Interviewer: The target is the PF14213 domain protein from Leptospira: MVIPTIPIKELVPSLYCVDAEDGQKLFLLISKSFRDEKNAVTLSFEGIELITSAFLNTAIGQLYRDFSEETIKTSLKVEGMSQEDLGLLKRVVDTAKIYYKDPDRMERSLREVLGE

The starting minibinder is: MSKRIEELVEELKKIIKEYRELEKEVEGYSEEIAEIIRSSMEFIAMYIEYAEKGKMTEKELEEEIESMKKFLESLRKEFEEIKKSS

All structures and binding outcomes here are computed predictions, with no experimental measurement behind them.

What does I36L+M46I+L75A do to the binder?

Designer: Predicted binding is weaker, so the starting sequence remains the baseline. In helix 2, L36 trades target T58 for A20, and I46 only grazes the target where methionine lay against T95 and M106. In helix 3, the short A75 loses target A20. No single swap can be blamed.

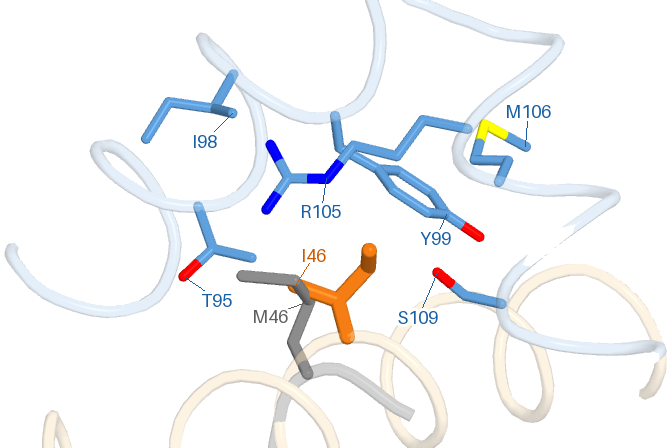
M46I near target T95 and M106, with the old side chain gray, the new one orange and target residues blue. Here and below, any dashes link polar atoms that lie close in one sampled model; the text goes by what most predictions agree on, which may be fewer bonds.

Interviewer: How about E32F in helix 2?

Designer: It is a large predicted loss. The glutamate hydrogen-bonds to target Q24, which phenylalanine cannot do. That may be the cause, but the variant has no reliable placement to inspect.

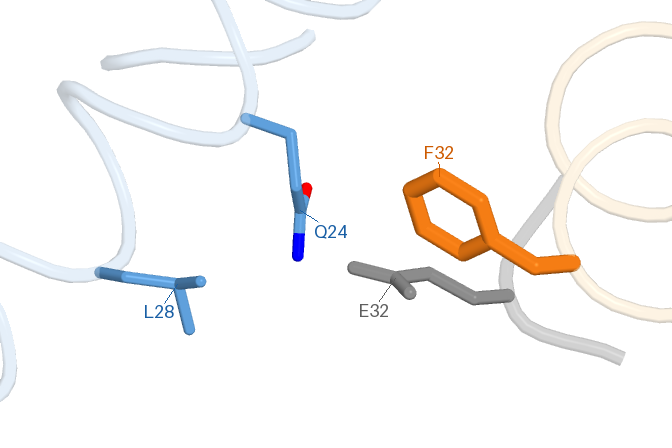
E32F with target Q24 and L28.

Interviewer: And I16V+K17R+F43Y?

Designer: That design is far inferior by the score. In helix 1, V16 exchanges target L110 for V113, and R17 loosens the contact with target L114. The binder shifts, and position 43 in helix 2 leaves target S53, N57 and V92 for D94 and I98, keeping T95. The swaps' effects cannot be separated here.

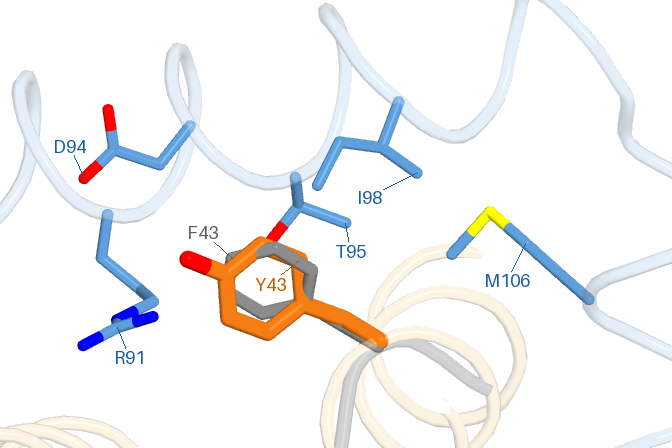
F43Y near target D94, T95 and I98, with the old binder overlaid on the new pose.

Interviewer: What happens with I36T?

Designer: It is computed to be favorable and becomes the baseline. Isoleucine rests against target Q24 and T58, while threonine makes no consistent contact. Elsewhere, binder E42 gains a hydrogen bond to target Y99, and binder F43 meets that ring too. A smaller, more polar residue may let helix 2 settle better.

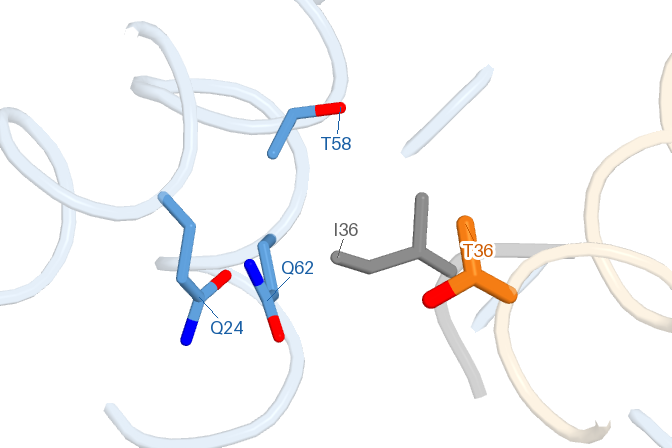
I36T with target Q24, T58 and Q62.

Interviewer: What about F43Y alone?

Designer: Predicted binding is much weaker. The phenylalanine sits against target N57, T95 and Y99, whereas the tyrosine variant cannot be placed with confidence. The site probably has no room or partner for the added hydroxyl.

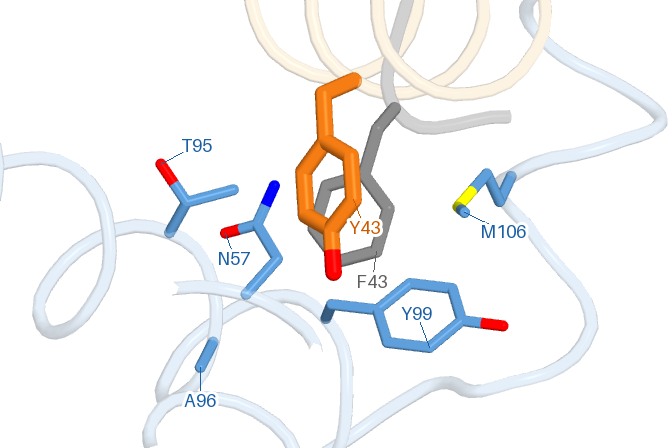
F43Y with target N57, T95 and Y99.

Interviewer: How does E78Q in helix 3 fare?

Designer: It brings a large predicted gain and joins I36T in the baseline. The glutamate lies near target E21, another negative charge. Neutral glutamine rests against E21 and hydrogen-bonds to target Q24, apparently replacing repulsion with a useful polar contact.

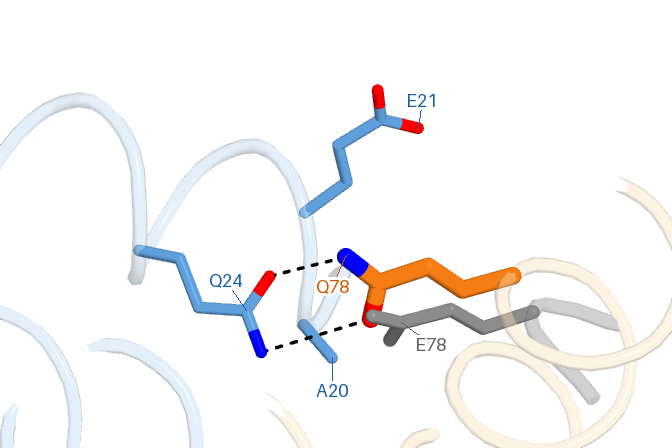
E78Q with target A20, E21 and Q24.

Interviewer: And S39N+A45S+F71W?

Designer: The combination is computed to be very unfavorable. In helix 2, N39 loses serine's hydrogen bonds to target N57, Y99 and Y100, while S45 leans on target L110. In helix 3, W71 adds target V18 and F55 to phenylalanine's contacts. The lost bonds may outweigh the wider coverage, though no swap is isolated.

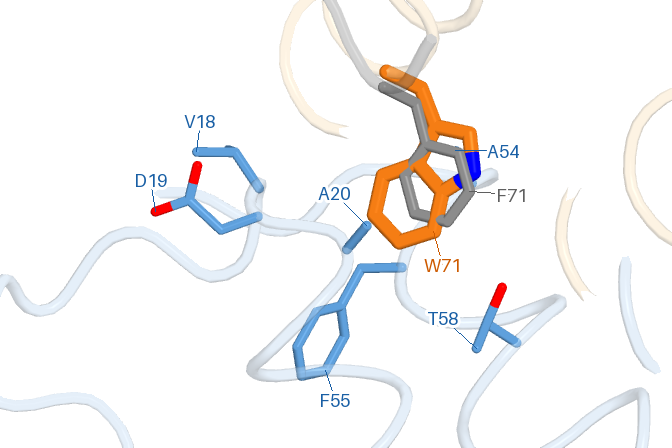
F71W with target V18, D19, A20 and F55.

Interviewer: What comes of E60K+E64A+M68F, all in helix 3?

Designer: This design is superior by the score, and all three swaps enter the baseline. F68 reaches target S53 and A54, where methionine had no lasting contact. A64 gives up a hydrogen bond to target S53, but binder E63 now bonds there. K60 replaces a salt bridge to target R91 with contact between like charges. The new packing may offset that, but the credit belongs to the set.

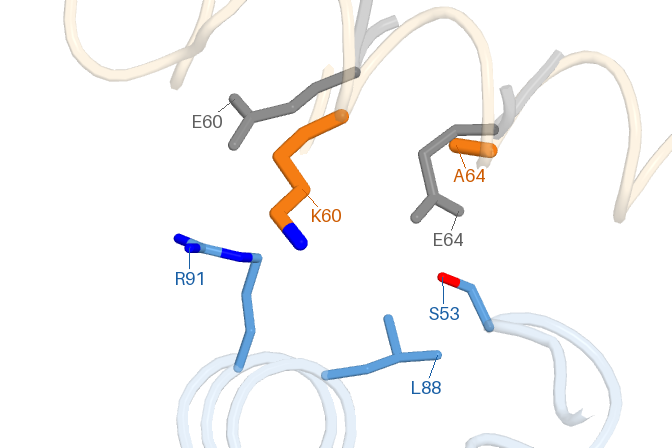
E60K and E64A with target S53, L88 and R91.

Interviewer: What about Y50K in helix 2?

Designer: The predicted loss is large. Tyrosine both lies against target T95 and hydrogen-bonds to it, and with lysine no dependable complex emerges. A flexible, charged chain is presumably a poor substitute for that ring and hydroxyl.

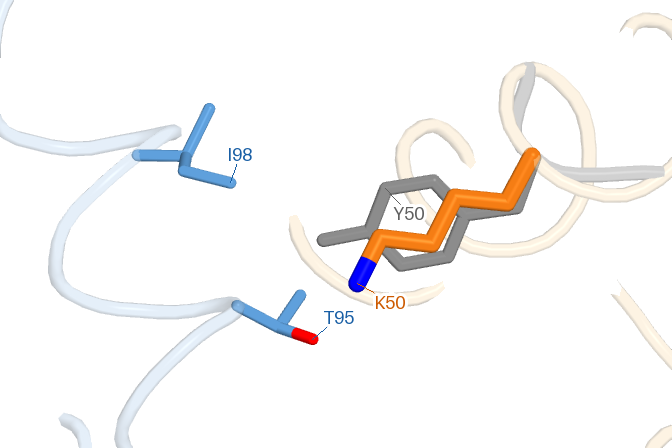
Y50K overlaid on the earlier pose, with target T95 and I98.

Interviewer: And F71M?

Designer: It is far inferior by the score. Phenylalanine spans target D19, A20, A54 and T58, while methionine retains only the alanines. This patch seems to suit a broad, rigid ring, although the larger tryptophan did not rescue its combination.

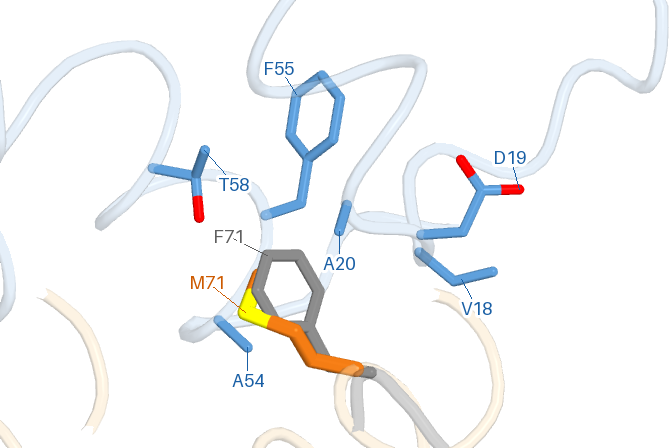
F71M with target D19, A20, A54 and T58.

Interviewer: What does A45K do?

Designer: Predicted binding becomes much weaker. Alanine just brushes target M106, S109 and L110, and the lysine variant has no trustworthy placement. A long, charged side chain may not fit that gap.

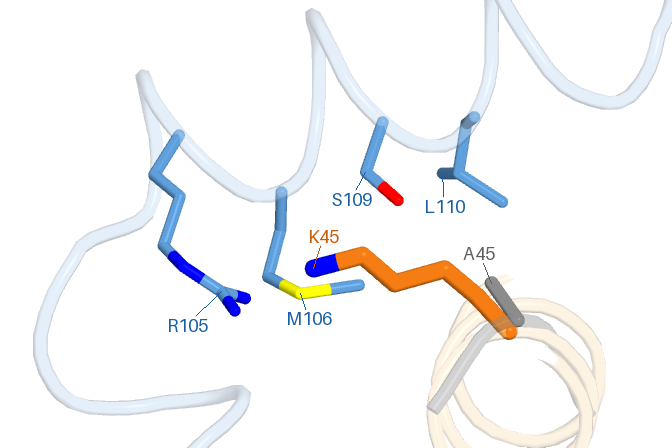
A45K overlaid on the earlier pose, with target M106, S109 and L110.

Interviewer: How about S40T in helix 2?

Designer: It is computed to be unfavorable. Both residues only skim target N57 and T58, and contacts elsewhere are both gained and lost, leaving no clear explanation.

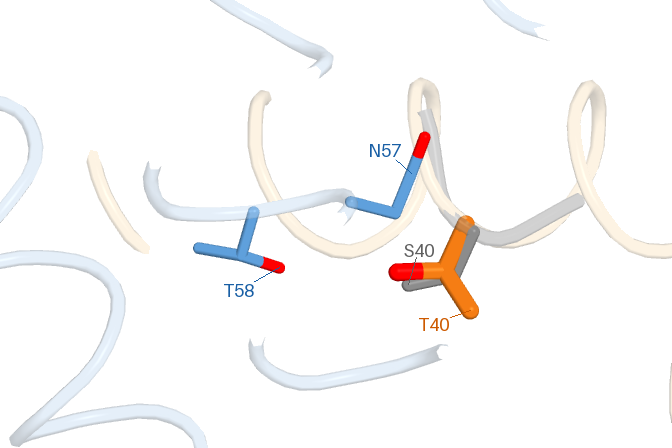
S40T with target N57 and T58.

Interviewer: And I33N, in the same helix?

Designer: The prediction is essentially unchanged, so the baseline stays. Asparagine hydrogen-bonds to target Q24, which isoleucine hardly reaches. The bond may only repay the cost of taking polar groups out of water.

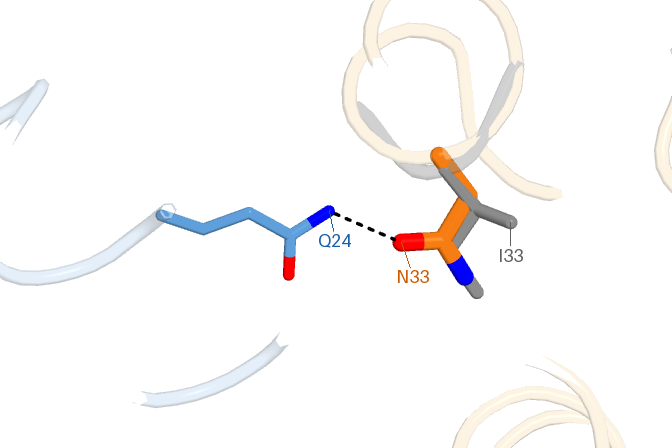
I33N with target Q24.

Interviewer: What happens with E49G, also in helix 2?

Designer: That is a large predicted loss. Glutamate forms a salt bridge with target R105, and with glycine the binder's position is uncertain. Glycine removes the charge and also tends to destabilize helices, so either could contribute.

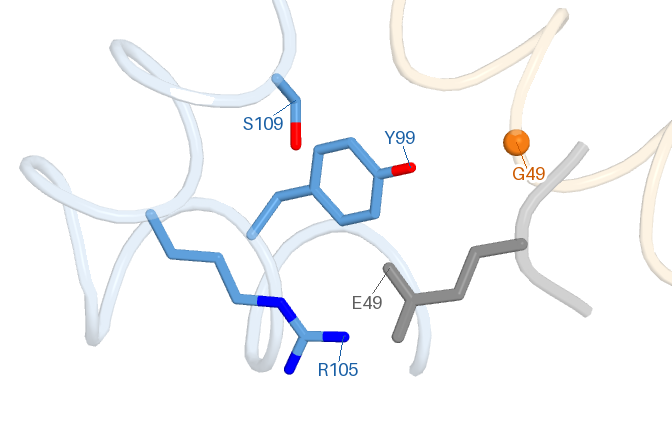
E49G with target Y99, R105 and S109.

Interviewer: How does R20I in helix 1 fare?

Designer: It is computed to be strongly unfavorable. Arginine lies along target L114 and forms a salt bridge with target E116, while the variant yields no convincing arrangement. Isoleucine is shorter and uncharged, so it probably cannot fill both roles.

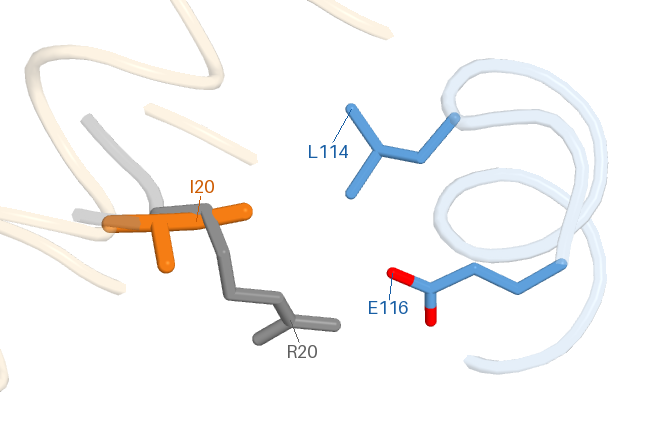
R20I with target L114 and E116.

Interviewer: And E35Q in helix 2?

Designer: It is about level by the score and is not kept. The salt bridge to target R65 becomes a hydrogen bond, suggesting that a neutral polar partner is enough there.

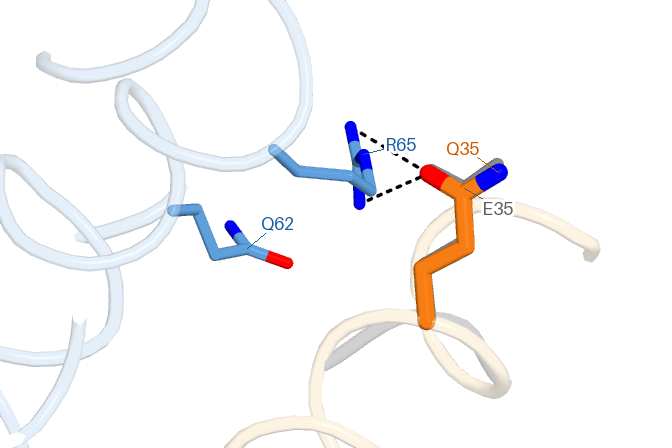
E35Q with target Q62 and R65.

Interviewer: Which design is best overall?

Designer: The one carrying I36T+E60K+E64A+M68F+E78Q, whose predicted binding is much stronger than at the start, with a confidently modelled interface: MSKRIEELVEELKKIIKEYRELEKEVEGYSEEIAETIRSSMEFIAMYIEYAEKGKMTEKKLEEAIESFKKFLESLRKQFEEIKKSS

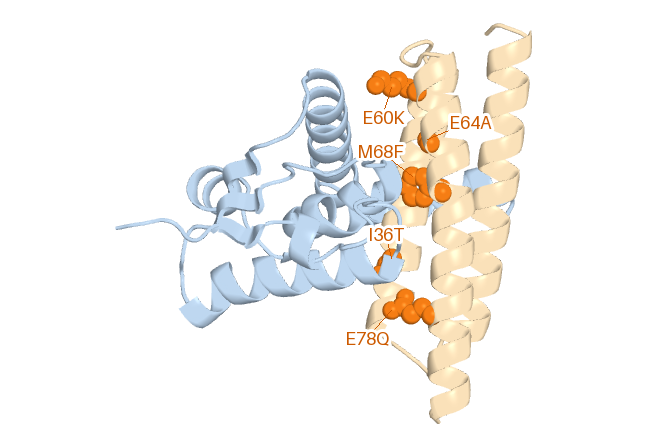
The whole final complex, with the target pale blue, the binder pale orange and side chains that differ from the start as orange spheres.

Interviewer: What does this target want from a binder?

Designer: The predictions favor aromatic side chains at the heart of the interface: F43 against target N57, T95 and Y99, Y50 on target T95, and F71 across target D19, A20, A54 and T58. F68 beside target S53 and A54 has support only as part of a combination.

Around these, they favor charge pairs from binder R20 to target E116 and from binder E49 to target R105, with neutral Q78 near the target's acidic E21. They also favor polar E32 and T36 near target Q24, and keeping the binder's small S40 and A45, perhaps S39 too. Binder positions 33 and 35 tolerate the amides tried.

On the binder, they argue against a negative charge at 78, an added hydroxyl at 43, lysine at 45 or 50, glycine at 49, methionine at 71, and hydrophobic replacements at 20 or 32.